# Mutating a nanobody against a Mycolicibacter anti-sigma-factor antagonist

The target is an anti-sigma-factor antagonist from Mycolicibacter.

Target sequence: MVAADGEIDAANAAPFADYARRCADCCEWLILDLAELAFIGTVGFTALQSVSARCAAAQTRLMVVPSPAVTSVLRICDPQSRLPLVPSLADALADVQKSGRPLRAVT

Starting nanobody, numbered sequentially rather than by an antibody scheme: QLQLVESGGGLVQAGGSLRLSCTASGSIIQVGWFRQGPGKEREFVAYIFVAGGKTYYADSVKGRFTISRDNAKNTLYLQMNSLKSEDTAVYYCAAEFAEPGGFVVWGKGTRVTVSS

Structure prediction before any mutation:
């Protein structure tokens, strides 16, 4: 699990995406916990897309837990709903348990 | 210098109305209102994307609050109607600026107090 709070913008999008992509390469599941994220810029959305592409290439199941603010941006930037959003961290963990277990949260 | 300046906060009785303003120093891509009540976490209130004018609201304010924008003044407004005591908070605007390079800036906040 990779978590973020505050904002993702031009100042931090690249290191966030680099770390998440490295996690994708070594795990069966990747959870991006953005429930505490107040704001995501369009650069942050591009970073999420690159993480999603790496997960697809690595055959890593990606789940993204949005905040209300992030959900709003994603509705505009991702109208085809290609990013795999889940409503809560609890829902993401339940999905992992159904598939037979487990990733530990990484902050 | 990238700047957001809020104004319009104050004391208002429950059931009353108040309009907040957020003036930006430059071109913005997206902007929203957030609030932090006493002893609470900061929460999302309302959002607008400048291109296309799409708006989104938190469930707790839908139907009571309206976000709008004045292109000529580079100003975002939050019209708050039917105010409740739970709307008491410091209200912040936050925006992603187009130049330079997609940085997010937060305003200093404006206080709204709703008395019963």
């Amino acid at each position: 699990m990779v978590a973020a709070d505050g904002e993702i913008d031009a100042a931090n999008a690249a290191p966030f995406a680099d770390y998440a992509r490295r996690c994708a390469d070594c795990c069966e599941w990747l959870i991006l916990d953005l429930a505490e994220l107040a704001f995501i810029g369009t650069v942050g959305f591009t970073a999420l897309q690159s993480v999603s592409a790496r997960c697809a290439a690595a055959q890593t199941r990606l789940m993204v837990v949005p905040s209300p603010a992030v959900t709003s941006v994603l509705r505009i930037c991702d109208p085809q709903s290609r990013l795999p959003l889940v409503p809560s961290l609890a829902d993401a963990l339940a999905d992992v348990q159904k598939s037979g277990r487990p990733l530990r949260a990484v902050t | 210098q990238l700047q957001l300046v809020e104004s319009g906060g104050g004391l208002v009785q429950a059931g009353g109305s108040l309009r907040l303003s957020c003036t930006a120093s430059g071109s913005i891509i997206q902007v929203g209102w957030f609030r932090q009540g006493p002893g609470k976490e900061r929460e999302f209130v309302a959002y607008i994307f400048v291109a296309g004018g799409k708006t989104y609201y938190a469930d707790s304010v839908k139907g009571r609050f309206t976000i709008s924008r004045d292109n000529a003044k580079n100003t975002l407004y939050l019209q708050m109607n039917s105010l409740k005591s739970e709307d008491t908070a410091v209200y912040y605007c936050a925006a992603e600026f187009a130049e330079p390079g997609g940085f997010v800036v937060w305003g200093k906040g404006t206080r709204v107090t709703v008395s019963s």

All structures and binding outcomes described here are computed predictions, not measurements.

## Design 1

Is predicted binding preserved, improved or reduced when the starting nanobody receives Q30Y/G101Y?

Reduced, so the starting design remains the incumbent. Binder Gln30 lies against target Phe39 and hydrogen-bonds to the Ile40 backbone, while binder Gly101 grazes target Ala10 and Val43. The double mutant cannot be placed reliably. Tyrosine may be too bulky at either site, but neither mutation can be singled out.

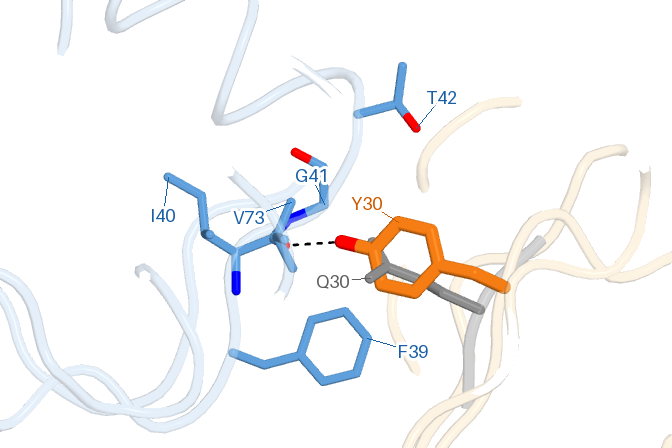
Q30Y is shown with the old side chain gray, the new one orange, and target residues including Phe39 and Ile40 blue. Throughout, dashed lines are the polar contacts of just the one model drawn; a bond that most other predictions lack is treated as absent in the text.

## Design 2

How would you characterise the predicted outcome of F49V/F103W?

Impaired binding. In the incumbent, Phe49 rests on target Ile76, and Phe103 covers target Ala10 and Ala11. Valine may fall short of its partner, or tryptophan may crowd the alanines, but the model is too uncertain to tell.

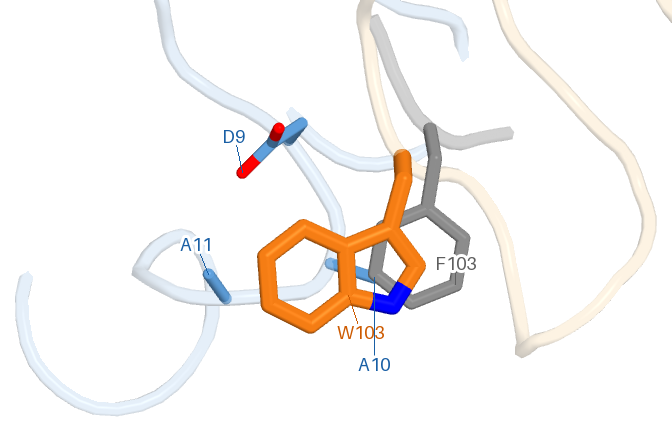
F103W is shown beside target Asp9, Ala10 and Ala11.

## Design 3

What is the net effect on modelled binding when the incumbent acquires V104I?

A net gain, and V104I is carried forward. Like valine, binder Ile104 touches target Glu7, Asp9 and Phe39 and hydrogen-bonds through its backbone to Asp9. It also reaches target Ile40, so its extra carbon probably fills a little spare hydrophobic space. Elsewhere, binder Tyr47 gains contact with target Ile76.

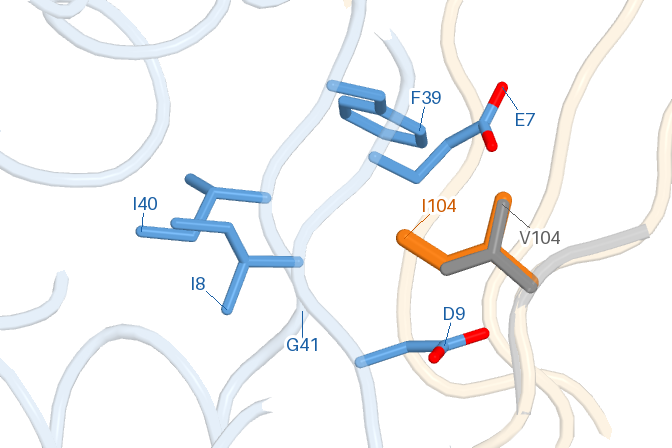
V104I is shown with target Glu7, Asp9, Phe39 and Ile40.

## Design 4

What is the expected binding outcome of G32T/F49I?

Probably much diminished binding. The incumbent's Gly32 only brushes target Phe39, and its Phe49 meets target Ile76. No dependable pose emerges for the mutant. Threonine could intrude where glycine leaves room, and isoleucine could lack the ring's reach.

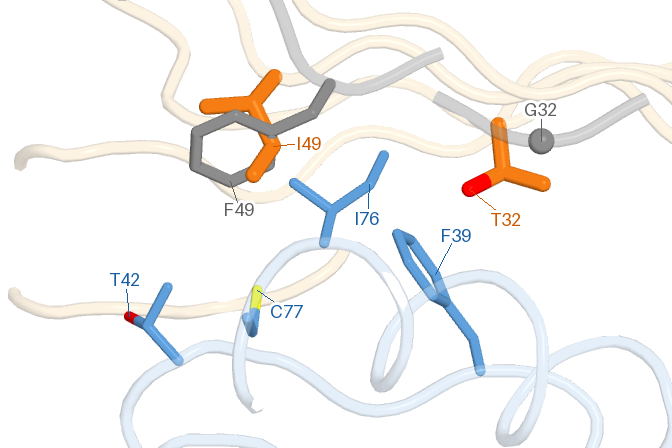
G32T/F49I is shown with target Phe39, Thr42, Ile76 and Cys77.

## Design 5

Can the V31A/G102N variant out-bind the incumbent?

Yes, it is predicted to, and both mutations are kept. Binder Asn102 retains glycine's backbone-to-backbone hydrogen bond with target Ala10 and adds packing against Val43. Binder position 31 skims target Phe39 as either valine or alanine. The new contact is a plausible explanation, although neither mutation is tested alone.

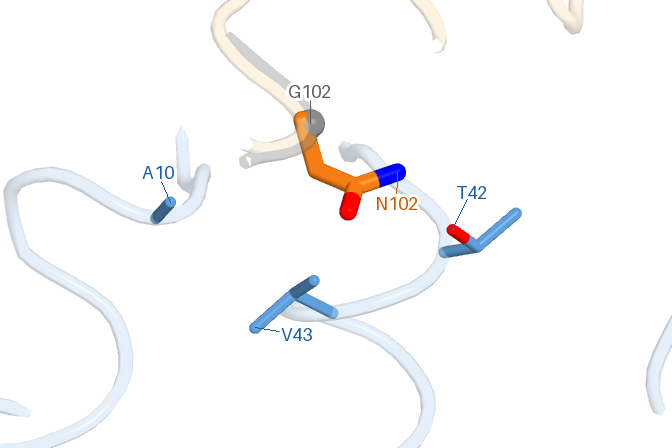
G102N is shown near target Ala10, Thr42 and Val43.

## Design 6

With F49W, is binding to the target tightened or loosened?

Tightened, by the look of the prediction, making this the incumbent. Binder Trp49 keeps phenylalanine's contact with target Ile76 and extends to Thr42. The larger ring system seems to span these two helical residues, and the design improves even though binder Phe34 loses touch with target Phe39.

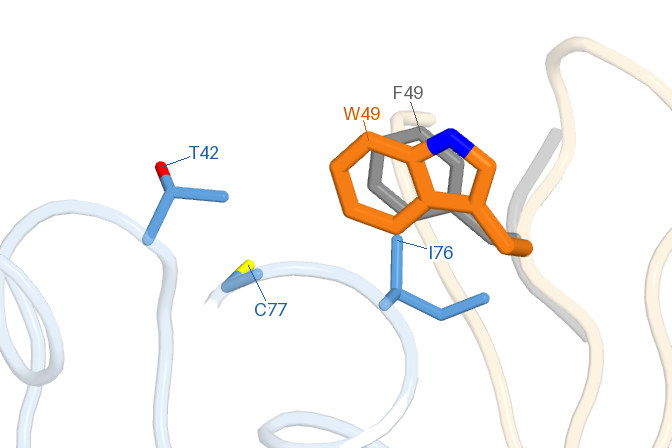
F49W is shown with target Thr42, Ile76 and Cys77.

## Design 7

Is predicted binding preserved, improved or reduced following I104P?

Greatly reduced. Binder Ile104 nestles among target Glu7, Asp9, Phe39 and Ile40, with its backbone hydrogen-bonded to Asp9. Proline lacks an amide hydrogen and constrains the chain, so it may disrupt both that bond and the packing, though there is no trustworthy pose to confirm this.

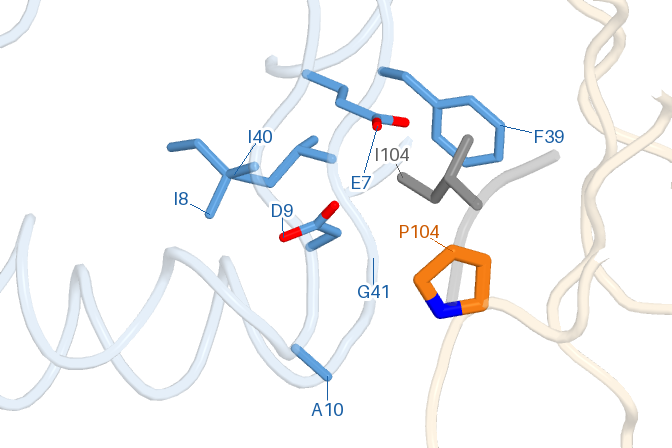
I104P is shown among target Glu7, Asp9, Phe39 and Ile40.

## Design 8

How would you characterise the computed outcome of Y56Q?

Impaired binding. Binder Tyr56 lies across target Ser72, Arg75 and Ile76. Glutamine still meets Ser72 and forms a hydrogen bond to Arg75, but gives up the packing against Arg75 and Ile76. Although binder Tyr47 picks up contact with target Ile76, this helix appears to favor a broad ring over an added hydrogen bond.

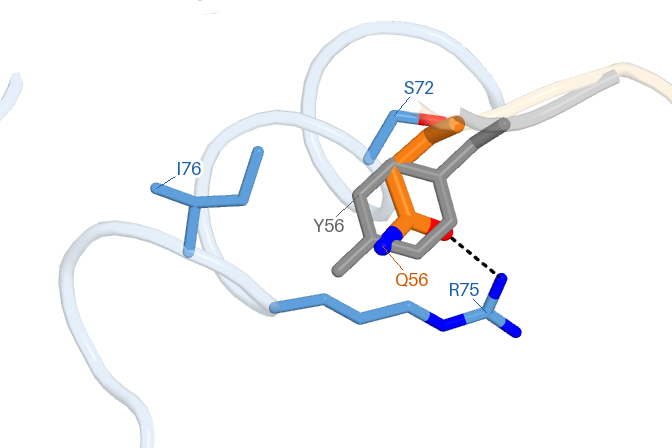
Y56Q is shown beside target Ser72, Arg75 and Ile76.

## Design 9

What is the net effect on predicted binding when the incumbent is altered by E96Q?

A large net loss. Like Glu96, binder Gln96 touches target Gly41 and Thr42 and hydrogen-bonds to the backbone and side chain of Thr42. Binder Ile104 shifts from target Ile40 to Gly41, while binder Phe34 and Tyr47 gain target Phe39 and Ile76, respectively. These contacts do not explain so large a drop. One possibility is that the charged carboxylate accepts stronger hydrogen bonds than a neutral amide.

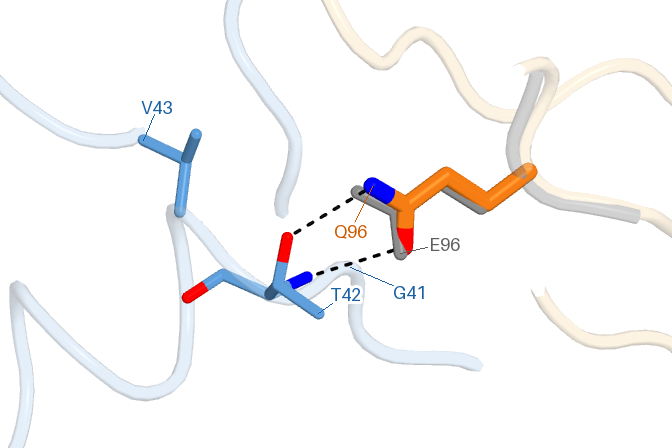
E96Q is shown with target Gly41, Thr42 and Val43.

## Design 10

What binding outcome is expected from I29L/Q30G?

Probably a steep decline. Binder Ile29 hardly reaches target Thr42, whereas binder Gln30 engages target Phe39 and the Ile40 backbone. Removing the glutamine side chain may forfeit that packing and hydrogen bond, but the mutant's placement is uncertain and I29L could contribute.

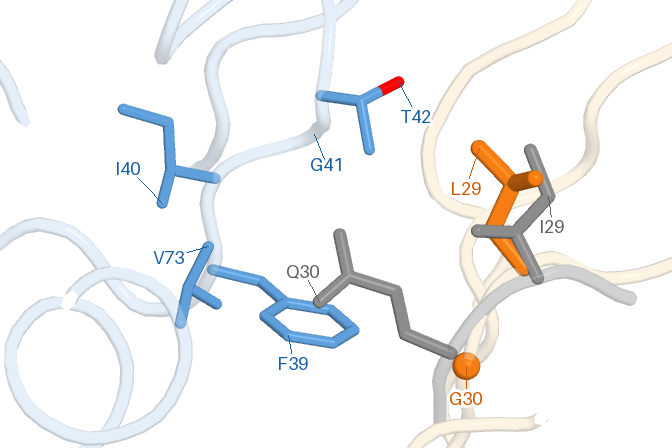
I29L/Q30G is laid onto the earlier design's pose, near target Phe39, Ile40 and Thr42.

## Design 11

Can the W49V/N102E variant out-bind the incumbent?

No, it is predicted to fall far short, with no convincing pose. Valine probably cannot span target Thr42 and Ile76 as binder Trp49 does. Replacing binder Asn102 with glutamate may also put a charge beside the target's nonpolar Ala10 and Val43. Either or both could be responsible.

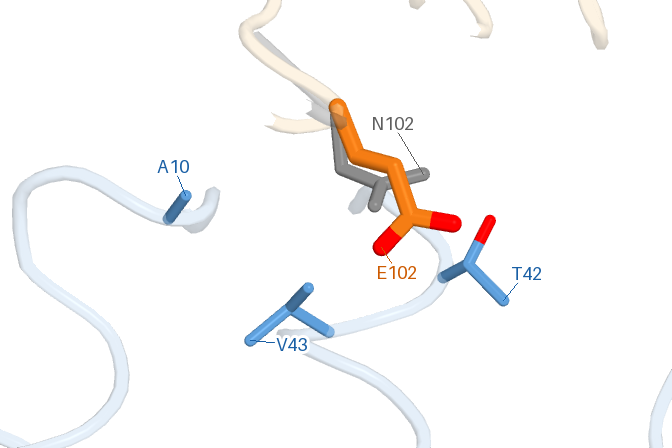
N102E is shown near target Ala10, Thr42 and Val43.

## Design 12

With W49F/F103M, is binding tightened or loosened?

Loosened considerably, judging by the model. Binder Phe49 keeps target Ile76 but loses Thr42, undoing an earlier improvement. Binder Met103 retains target Ala10 and Ala11 and adds Asp9, and binder Phe34 regains target Phe39. The added contacts do not rescue the design, perhaps because both mutations remove rigid aromatic surface.

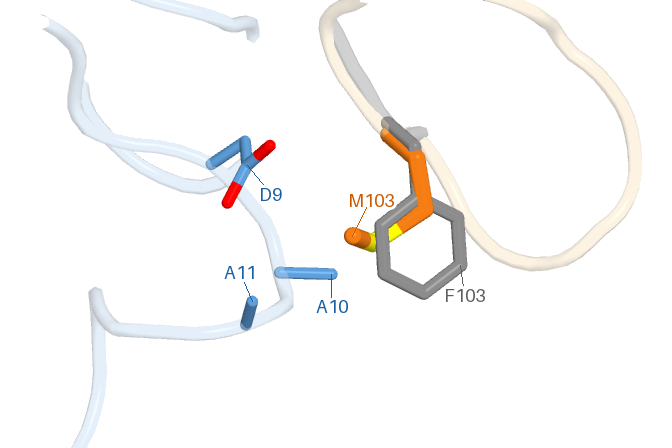
F103M is shown with target Asp9, Ala10 and Ala11.

## Design 13

Is modelled binding preserved, improved or reduced following G101L/I104L?

Sharply reduced, and the mutant cannot be positioned with confidence. Binder Gly101 makes only glancing contact with target Ala10, but may provide flexibility or clearance. Leucine also branches differently from binder Ile104 and might fit less well beside target Phe39 and Ile40. The two effects cannot be separated.

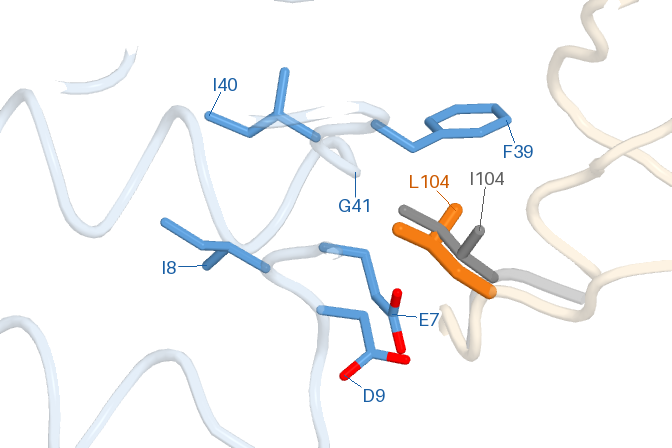
I104L is shown with target Glu7, Asp9, Phe39 and Ile40.

## Design 14

How would you describe the predicted outcome of A95I?

Impaired binding. Binder position 95 scarcely meets target Phe39 before or after, and binder Phe34 gains contact with that same ring. The contacts leave the loss unexplained, although extra bulk might disturb the nanobody's own packing.

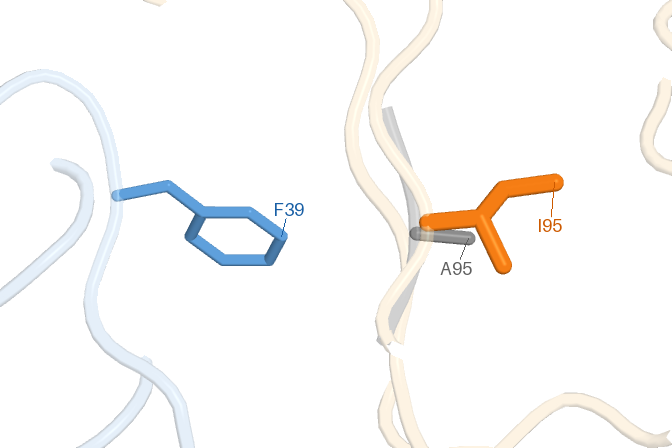
A95I is shown near target Phe39.

## Design 15

What is the net effect on computed binding when the incumbent takes on A95F?

A large net loss. Binder Phe95, like alanine, only grazes target Phe39, but the interface rearranges. Binder Phe34 and Phe44 both leave target Ala69, with Phe34 gaining target Phe39. Binder Tyr47 trades target Val73 for Ala69 and a hydrogen bond to the Ala38 backbone. Together with A95I, this suggests that bulk here acts indirectly, altering how the nanobody sits.

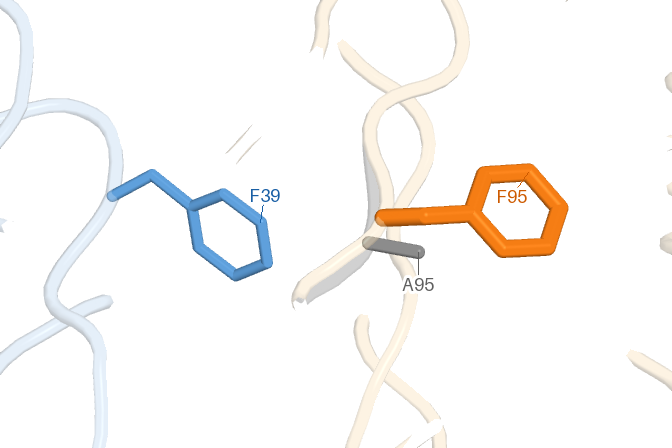
A95F is shown near target Phe39.

## Design 16

What is the expected binding outcome of Y56F/F103V?

Probably diminished binding. Binder Phe56 keeps tyrosine's contacts with target Ser72, Arg75 and Ile76. Binder Val103 loses target Ala10 and Ala11 and merely brushes Asp9. That lost packing is a likely cause, but a role for the missing hydroxyl cannot be excluded.

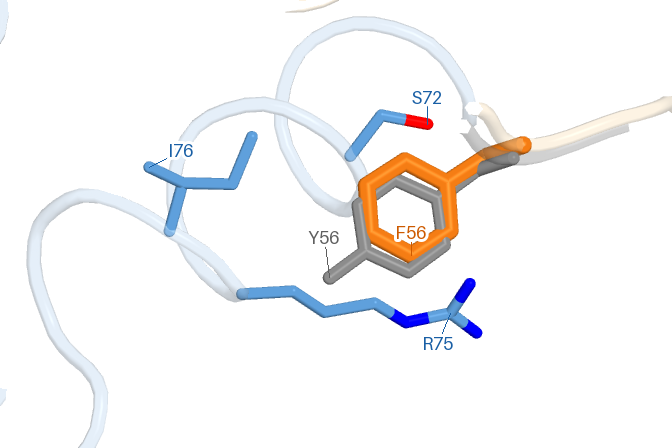
Y56F is shown beside target Ser72, Arg75 and Ile76.

## What the target asks of a binder

The best overall is design 6, which carries V31A/F49W/G102N/V104I: QLQLVESGGGLVQAGGSLRLSCTASGSIIQAGWFRQGPGKEREFVAYIWVAGGKTYYADSVKGRFTISRDNAKNTLYLQMNSLKSEDTAVYYCAAEFAEPGNFIVWGKGTRVTVSS

It is predicted to bind far better than the starting nanobody, with moderate confidence in the modelled interface.

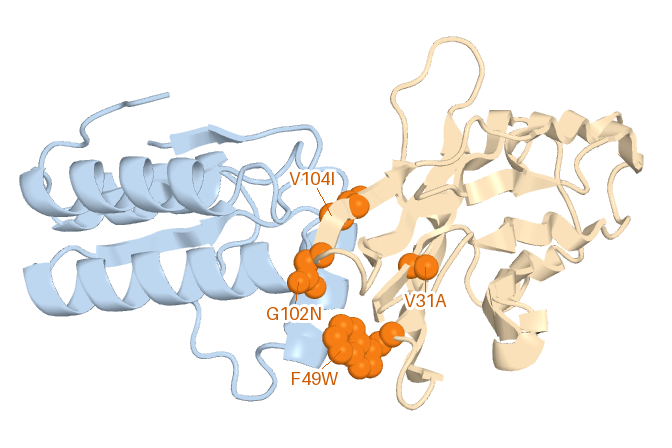
The final complex has the target in pale blue, the binder in pale orange, and side chains that differ from the start as orange spheres.

The predictions favor a binder that surrounds target Phe39 and hydrogen-bonds to residues nearby. Binder Gln30, Tyr47, Ala94 and Ile104 all meet that ring. Isoleucine is preferred at 104, where it also reaches target Ile40 and keeps a backbone bond to Asp9. Binder Gln30 offers an amide to the target's Ile40 backbone, and at binder position 96 glutamate is strongly favored over glutamine for bonding to target Thr42.

Around this centre, the models favor aromatic side chains on the binder: Trp49 across target Thr42 and Ile76, Tyr56 along target Ser72, Arg75 and Ile76, and probably Phe103 over target Ala10 and Ala11. Binder Asn102, which arrives together with Ala31, adds a neutral contact with target Val43. Binder Phe34, Phe44 and Trp106 also line the interface, though no design tests them.

The predictions argue against proline at binder position 104, glutamine at 56 or 96, and bulk at 95. From paired mutations only, they also discourage replacing Gln30 or Phe103, enlarging Gly32 or Gly101, and putting an aliphatic side chain at 49, glutamate at 102 or leucine at 104. What they favor is extending a side chain to a neighboring target residue while keeping its existing packing and hydrogen bonds.